Shaping a nanobody against MutT

A tryptophan near the start of the chain is the landmark of this site on MutT, a Bacillales protein annotated as a DNA mismatch repair protein. Around it lie hydrophobic strand residues and acidic loops.

Target: MKKWFGSAAICVNDNYEVLMVRAKESDTWEVPSGSIEEGETPEECCVREVREETGYTVEVKELLFVKTSVIEEVNVKAHYFLVEIVGESTGIEDPDEIIDEVDWKSLSEIVKHKLTYAEDEKILANIVKSQMLHG

Starting nanobody: QVKLQESGGGLVQPGESLTLSCAVSVRIRRRNNVGWYRQAPGKQREMVASIYGPSDYDYLDSVKGRFTVSRDNTKNTVKLQMNSLKPEDTAIYYCNALLVRISSASKYWGQGTQVTVSS

Predicted complex (target, then binder):
């Protein structure tokens, strides 16, 4: 079975909105993410994918968890990092030319409009609520 | 929309070679699976050759050593070099891509190109 290794960035702003991206011709939003390249650490991958997909420069604050799953017979292992913006966006520079839009989405928007996958919705809810309680 | 377009099929004699090409409308990352399937009349579609990552290649046993799958990131294409063709290789050949993200994957198929090896 093929293996996919990657990183995802969870960035929550002062309004408790989540940084999200949407692919061209898709109605589904996701957090910035992508596969780890040769010689790249999971942290470097996370920072690079945020820059490519959103234009923001971020710093990794902590590893939240590593999630494994099987998607279409691919073993997916993803590192989820909490990140903080340290620079203004320079716009999408996605070399894959897949990402169409970047936005900040509240949990209310995510749930009400079913913006993302059910499992991801649960993950984001837990993380945002944790930020509200500790922030 | 992601689109895959095959070319290079045709009629050839046994022992001859063909190169199939597949143009992909979006950039394919190395961590996505791309490759070729084929379907002969009355048979199930079968994987012929695939590439995953920089060096993870998989081939149907009957084509190993004769067929070579490759990708050209400059032209955003996937190629299948088919050498020493046999009548058994006669089929419609389909380009396939599996584009993977952290929570989803999407499979895309081309329309197919006919390869006929005369008997």
């Amino acid at each position: 079975m093929k293996k996919w290794f990657g990183s995802a960035a969870i960035c929550v702003n002062d309004n408790y909105e989540v940084l999200m991206v949407r692919a061209k011709e898709s109605d589904t939003w996701e957090v910035p993410s992508g596969s780890i390249e040769e010689g790249e650490t999971p942290e470097e991958c996370c920072v690079r994918e945020v820059r490519e997909e959103t234009g923001y420069t971020v710093e990794v604050k902590e590893l939240l968890f590593v999630k494994t799953s099987v998607i279409e017979e691919v073993n997916v292992k993803a590192h989820y990092f909490l990140v903080e913006i340290v620079g203004e966006s320079t716009g999408i520079e996605d070399p894959d030319e897949i990402i169409d839009e970047v936005d900040w989405k509240s949990l209310s928007e995510i749930v009400k409009h079913k913006l993302t996958y059910a499992e991801d919705e649960k993950i984001l809810a837990n993380i945002v609520k944790s930020q509200m309680l500790h922030g | 929309q992601v689109k895959l377009q095959e070319s290079g099929g045709g009629l050839v004699q046994p022992g001859e070679s063909l190169t199939l090409s597949c143009a992909v409308s979006v950039r394919i990352r190395r961590r996505n699976n791309v490759g070729w399937y084929r379907q002969a009349p009355g048979k199930q579609r079968e994987m012929v050759a695939s590439i995953y990552g920089p060096s993870d290649y998989d081939y149907l046993d009957s084509v190993k050593g004769r067929f070579t799958v490759s990708r050209d990131n400059t032209k955003n294409t996937v190629k299948l070099q088919m050498n020493s063709l046999k009548p058994e290789d006669t089929a419609i050949y389909y380009c396939n891509a599996l584009l993977v993200r952290i929570s989803s994957a999407s499979k895309y198929w081309g329309q197919g190109t006919q390869v006929t090896v005369s008997s």

Structures and outcomes alike were computed, with binding changes reflecting a model's assessment of each interface, not measurements. Numbering runs sequentially along each chain, without an antibody scheme. Edited residues belong to the binder, and the residues they touch to the target. Each candidate was built on and compared with the parent, the best design so far.

The first candidate put phenylalanine in place of Leu99 and tyrosine in place of Ser106, CDR3 residues without steady contacts. Its predicted engagement intensified, and it became the parent. Phe99 lay against Asp96 and Ile98, while Tyr106 met Ala23 and Ile98 and hydrogen-bonded to Glu30. Together the rings probably covered unused surface.

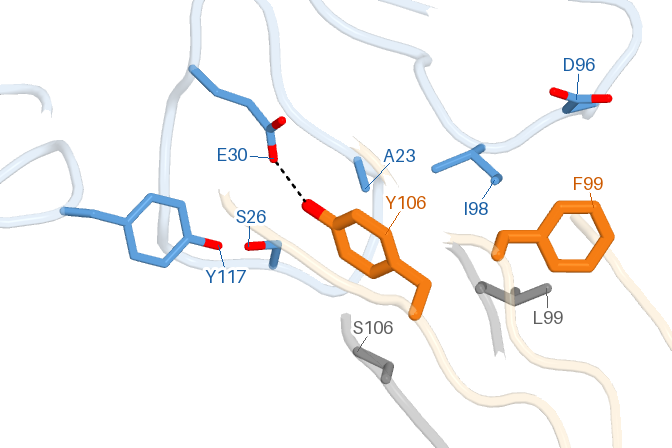
Phenylalanine for Leu99 and tyrosine for Ser106 near the target's Ala23, Glu30 and Ile98, with old side chains gray, new ones orange and target residues blue. Throughout, dashed lines are the polar contacts of just the one model drawn; the text goes by what most predictions agree on, which may be fewer bonds.

Next came proline in place of Ile102, glycine in place of Ser103 and histidine in place of Lys107. The isoleucine had touched Trp4, Ala8, Ser33, Ala78 and Tyr80, the serine Tyr117 and Asp120, and the lysine had paired with Glu72. Predicted engagement was enhanced, and all three edits were kept. Pro102 nestled among Trp4, Ser33, Val76 and Ala78, while the other two only grazed the target. Contacts don't explain the gain, though proline and glycine may suit the loop's turn.

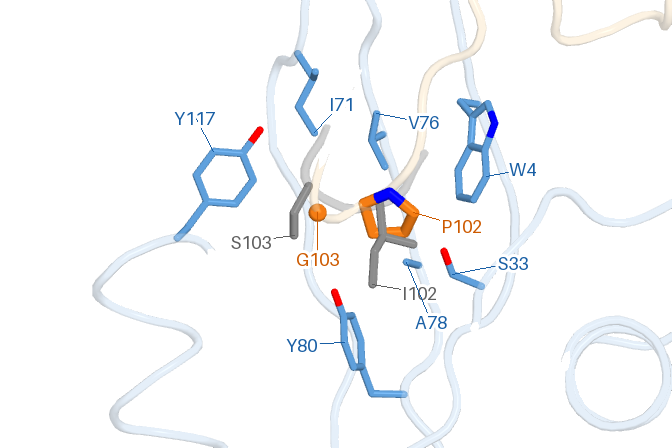
Proline for Ile102 and glycine for Ser103, with the target's Trp4, Val76 and Tyr117.

The third candidate had glutamine in place of Arg31, phenylalanine in place of Leu98 and tyrosine in place of Arg101. In CDR1, Arg31 had touched Lys3, Trp4, Phe5 and Ser35. Leu98 had leaned on Glu72, and Arg101 had formed salt bridges with Glu30 and Glu53 and hydrogen bonds with Ser33. The result was a large loss in predicted affinity. No reliable pose emerged, plausibly because tyrosine cannot balance two carboxylates.

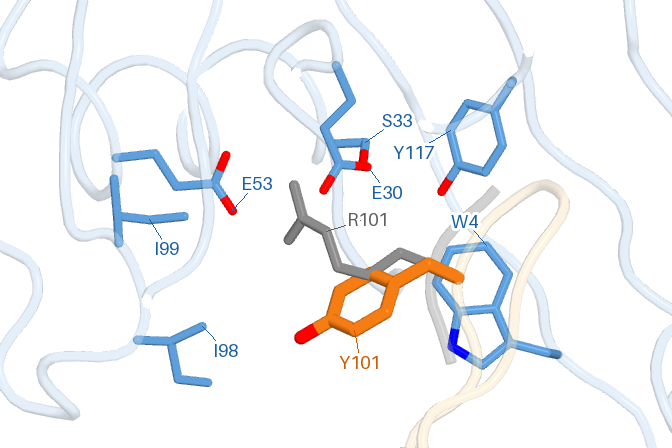
Tyrosine for Arg101, with the target's Glu30, Ser33 and Glu53.

The fourth tried histidine in place of Arg29, glycine in place of Arg31 and leucine in place of Tyr52. Arg29 had paired with Glu37 and Asp96, and Tyr52, in CDR2, had touched Lys2, Lys3 and Val74. No real effect on affinity was expected, so the parent stayed. His29 hydrogen-bonded to Ser35 and Asp96, Gly31 made a backbone bond to Trp4, and Leu52 retained only Lys2. A new salt bridge from the binder's Arg27 to Glu37 may have helped compensate.

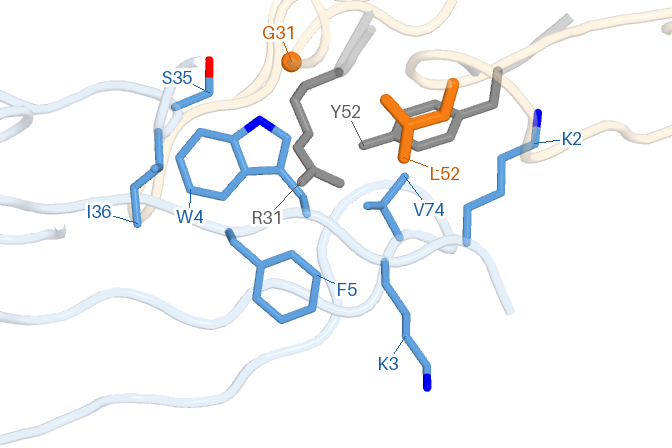
Leucine for Tyr52 and glycine for Arg31, with the target's Lys2, Trp4 and Ser35.

Glycine in place of Arg31 returned with isoleucine in place of Val100, which had touched Ile71 and Val74 and bonded to Trp4 through its backbone. This candidate matched the parent in predicted binding and was not kept. Ile100 added packing on Trp4 and Glu72, perhaps offsetting a glycine that scarcely reached Trp4.

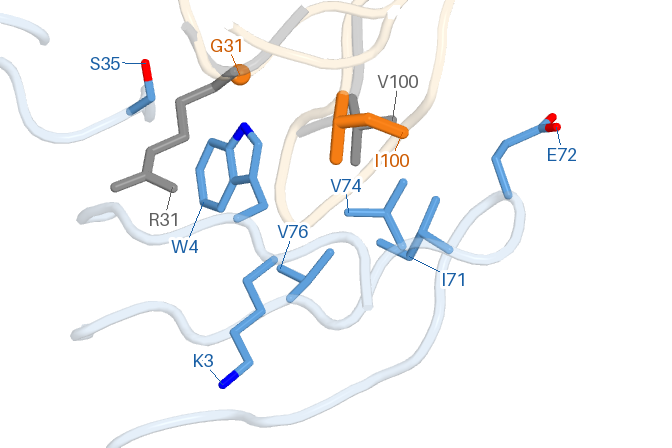
Isoleucine for Val100 and glycine for Arg31, with the target's Trp4, Ile71 and Val74.

The sixth paired leucine in place of Tyr52 with isoleucine in place of Ser104, a hydrogen-bond partner of Glu30. This seemed to hurt modelled binding badly. Leu52 again touched only Lys2, and Ile104 turned to Thr116 and Tyr117. Since Leu52 had been tolerated in other company, suspicion fell on the bulky replacement for serine.

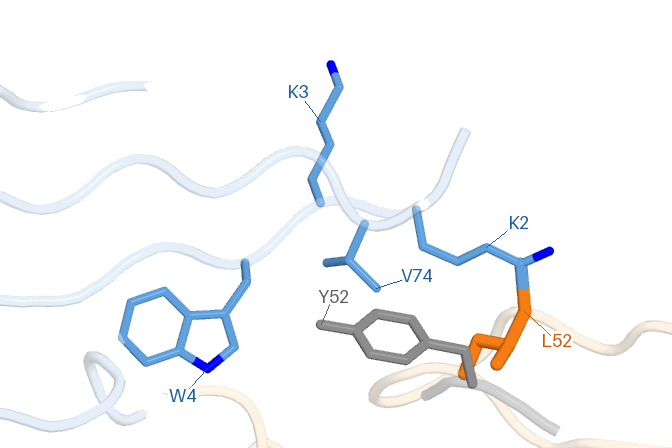
Leucine for Tyr52, with the target's Lys2, Lys3 and Val74.

The seventh put phenylalanine in place of Arg31, beside Trp4 and Phe5, and histidine in place of Arg101, the partner of Glu30 and Glu53. Predicted engagement faded sharply. The pose shifted, taking Phe31 over to Ile98. His101 hydrogen-bonded to Glu30 and Ser33 but made no salt bridges, probably being too short and mostly uncharged.

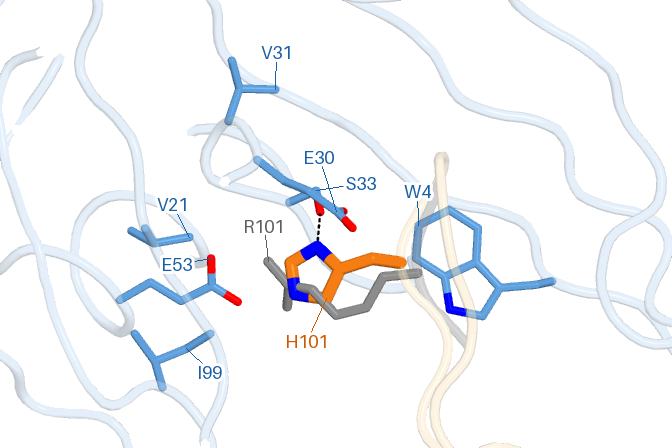
Histidine for Arg101, with the target's Glu30, Ser33 and Glu53.

Then came histidine in place of Arg29, glutamine in place of Asp56 and isoleucine in place of Val100. The arginine had bridged Glu37 and Asp96, the aspartate had brushed Met1 and Lys2, and the valine had touched Ile71 and Val74. Predicted engagement was impaired. Gln56 rested on Lys2 and Ile100 packed as it had earlier, but His29 made only glancing contact. This time no new salt bridge appeared, which may explain the loss.

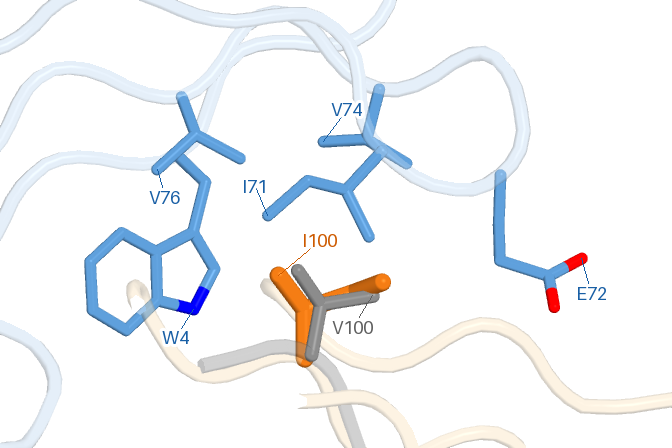
Isoleucine for Val100, with the target's Trp4, Ile71 and Val74.

The ninth combined lysine in place of Arg29, glycine in place of Leu98 and histidine in place of Arg101, positions that had engaged Glu37 and Asp96, Glu72, and Glu30 and Glu53, respectively. It showed a large loss in computed affinity. The model found no trustworthy pose. Replacing Arg101 was the common thread with two earlier steep losses, though it was never tested alone.

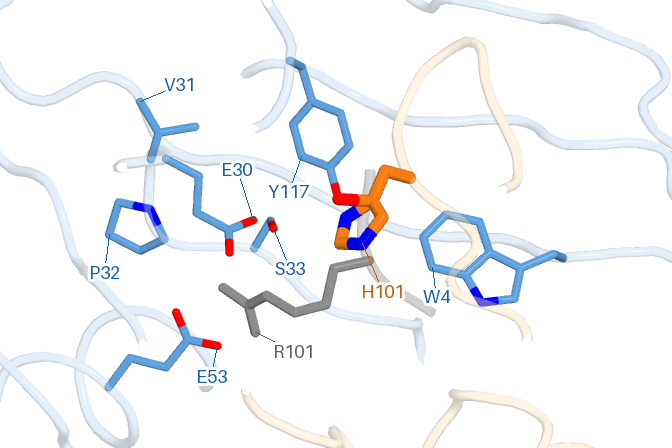
Histidine for Arg101, with the target's Glu30, Pro32 and Glu53.

The tenth placed tyrosine at Arg31, against Trp4 and Phe5, and isoleucine in place of Val100, beside Ile71 and Val74. The predicted effect on affinity was beneficial, making this the parent. Tyr31 spread across Lys3, Trp4, Phe5 and Ser35, Ile100 packed on Trp4, and the binder's Arg30 gained a hydrogen bond to the backbone of Ile36. Ile100 had brought no net gain alongside glycine, so the ring probably contributed by covering this aromatic patch.

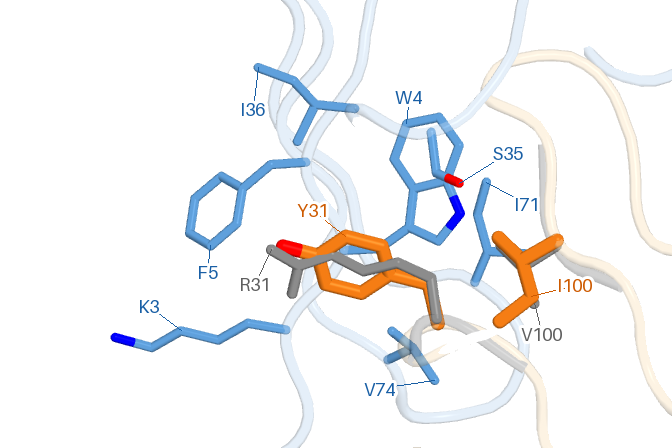
Tyrosine for Arg31 and isoleucine for Val100, with the target's Trp4, Phe5 and Val74.

The next had asparagine in place of Arg27, which had skimmed Asp96, and arginine in place of Tyr31, on the aromatic patch. The parent remained by far the better predicted binder. Asn27 made little contact, and Arg31 swung to Glu37 and Glu52, near the like-charged Arg48. Leaving the patch uncovered probably cost more than those salt bridges returned.

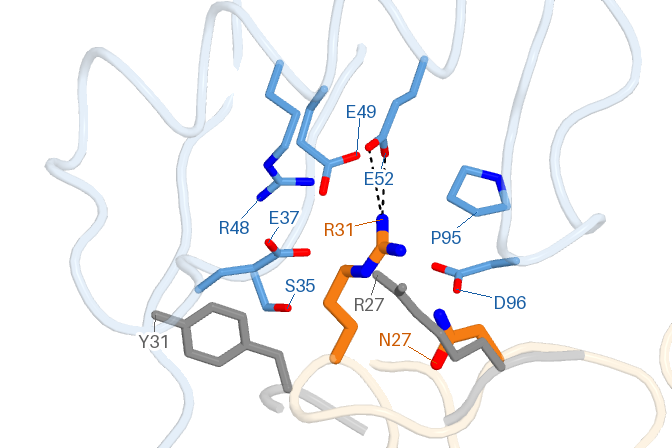
Arginine for Tyr31 and asparagine for Arg27 near the target's Glu37, Arg48 and Asp96, with the old binder laid onto the new pose.

The twelfth used phenylalanine in place of Arg27, at the fringe of Asp96, and methionine in place of Leu98, against Glu72. These seemed to hurt modelled binding greatly. Met98 still touched Glu72, while Phe27 found no steady partner. The binder's Arg30 left Ile36, took Asp96 from Arg29 and approached the target's Arg48, suggesting that Arg27 had helped organize CDR1.

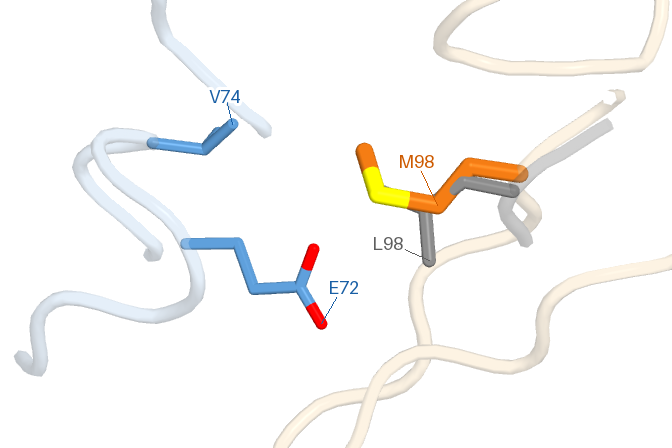
Methionine for Leu98, with the target's Glu72 and Val74.

The thirteenth put histidine in place of Leu98, valine in place of Phe99 and tyrosine in place of Gly103. The old residues had touched Glu72, Asp96 and Ile98, and, faintly, Tyr117, respectively. Predicted engagement faded steeply. His98 hydrogen-bonded to Glu72 and Tyr103 to Lys67, Tyr80 and Asp120, but Val99 lost Asp96, and contacts slipped in CDR1 and CDR2. The bulky tyrosine may have unsettled the fit.

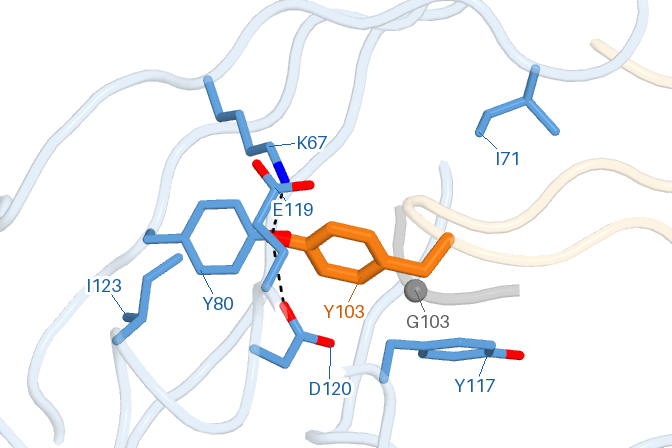
Tyrosine for Gly103, with the target's Lys67, Tyr80 and Asp120.

Another candidate had lysine in place of Arg29, the partner of Glu37 and Asp96, and phenylalanine in place of Tyr52, which had hydrogen-bonded to the Lys3 backbone. Predicted engagement was impaired. Lys29 moved to Glu49 and Glu52, close to Arg48, and Phe52 kept its packing but lacked the bonding hydroxyl. Either change could account for the decline.

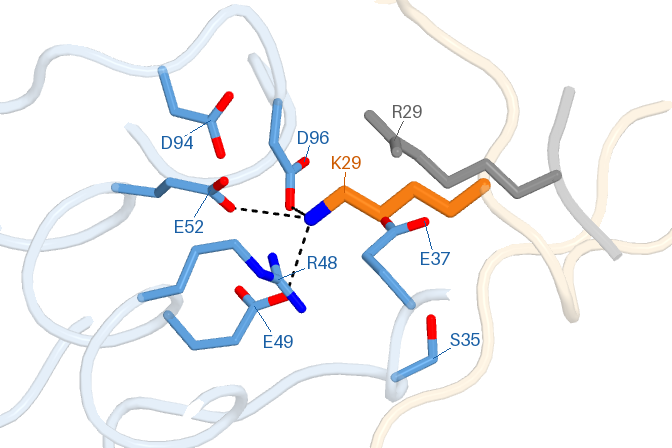
Lysine for Arg29, with the target's Glu37, Arg48, Glu49 and Glu52.

The fifteenth put glycine in place of both Tyr31, on Trp4 and Phe5, and Ala105, which had grazed Ile71 and Glu72. Computed affinity fell. Gly31 only brushed Trp4 and Gly105 only Ile71, while the binder's Ser104 lost its bond to Glu30. Lost ring packing and a looser CDR3 were both plausible causes.

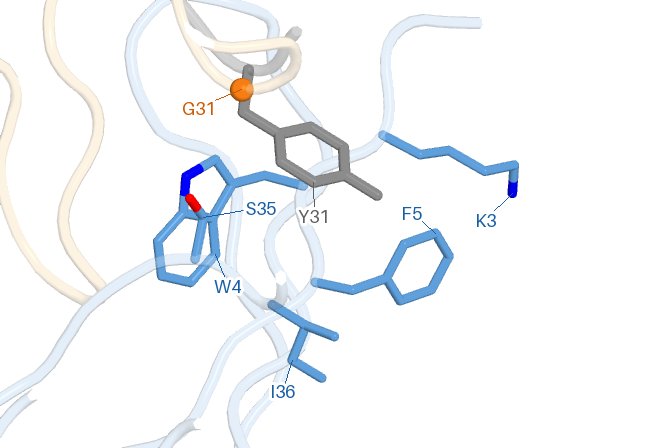
Glycine for Tyr31, with the target's Lys3, Trp4 and Phe5.

The sixteenth had isoleucine in place of Tyr31, on the same patch, and serine in place of His107, by then hydrogen-bonded to Glu72. The expected effect on affinity was detrimental. Neither new residue held a steady contact, suggesting that hydrophobicity alone could not stand in for the flat ring, though the lost histidine may also have mattered.

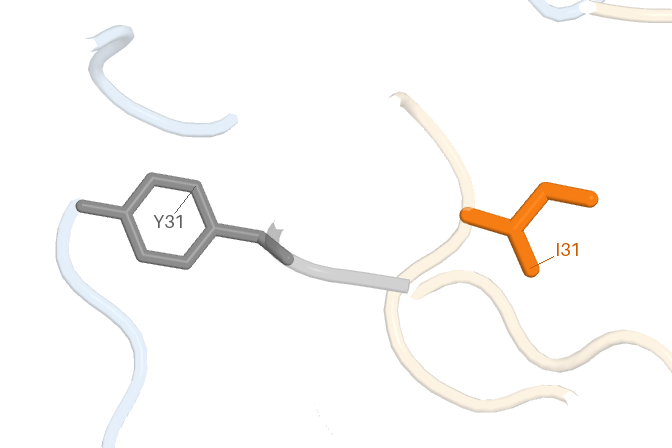
Isoleucine for Tyr31, with the old binder laid onto the new pose and no target residue close enough to draw.

The tenth candidate was the best overall, with far better predicted binding than the start and a confidently modelled interface. It carried Tyr31, Phe99, Ile100, Pro102, Gly103, Tyr106 and His107.

Final nanobody: QVKLQESGGGLVQPGESLTLSCAVSVRIRRYNNVGWYRQAPGKQREMVASIYGPSDYDYLDSVKGRFTVSRDNTKNTVKLQMNSLKPEDTAIYYCNALFIRPGSAYHYWGQGTQVTVSS

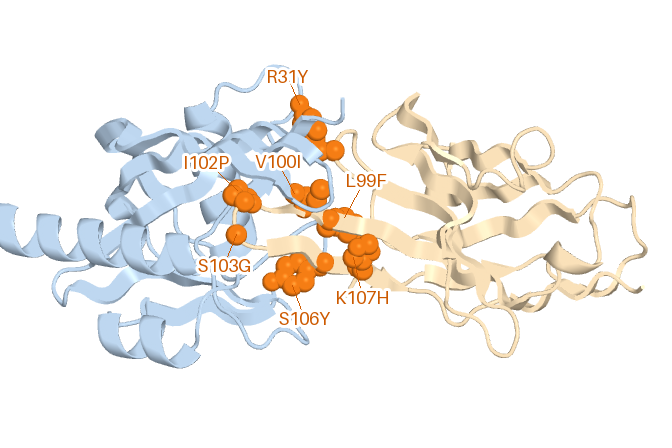
The final complex, with the target pale blue, the binder pale orange and side chains that differ from the start as orange spheres.

Although edits always came in groups, the predictions favor a binder that surrounds the target's Trp4 with tyrosine at 31, an aliphatic side chain at 100 and a compact proline at 102. They favor arginine at 101 for the target's Glu30 and Glu53, rings at 99 and 106 over its Ile98, and small residues at 103 and 104. Arg29 suits the target's Glu37 and Asp96, and Tyr52 its Lys3 backbone, though one variant tolerated losing both. The predictions argue against replacing the binder's Arg101, Arg27 or Leu98, adding bulk at 103 or 104, and letting CDR1's positive charges drift toward the target's Arg48.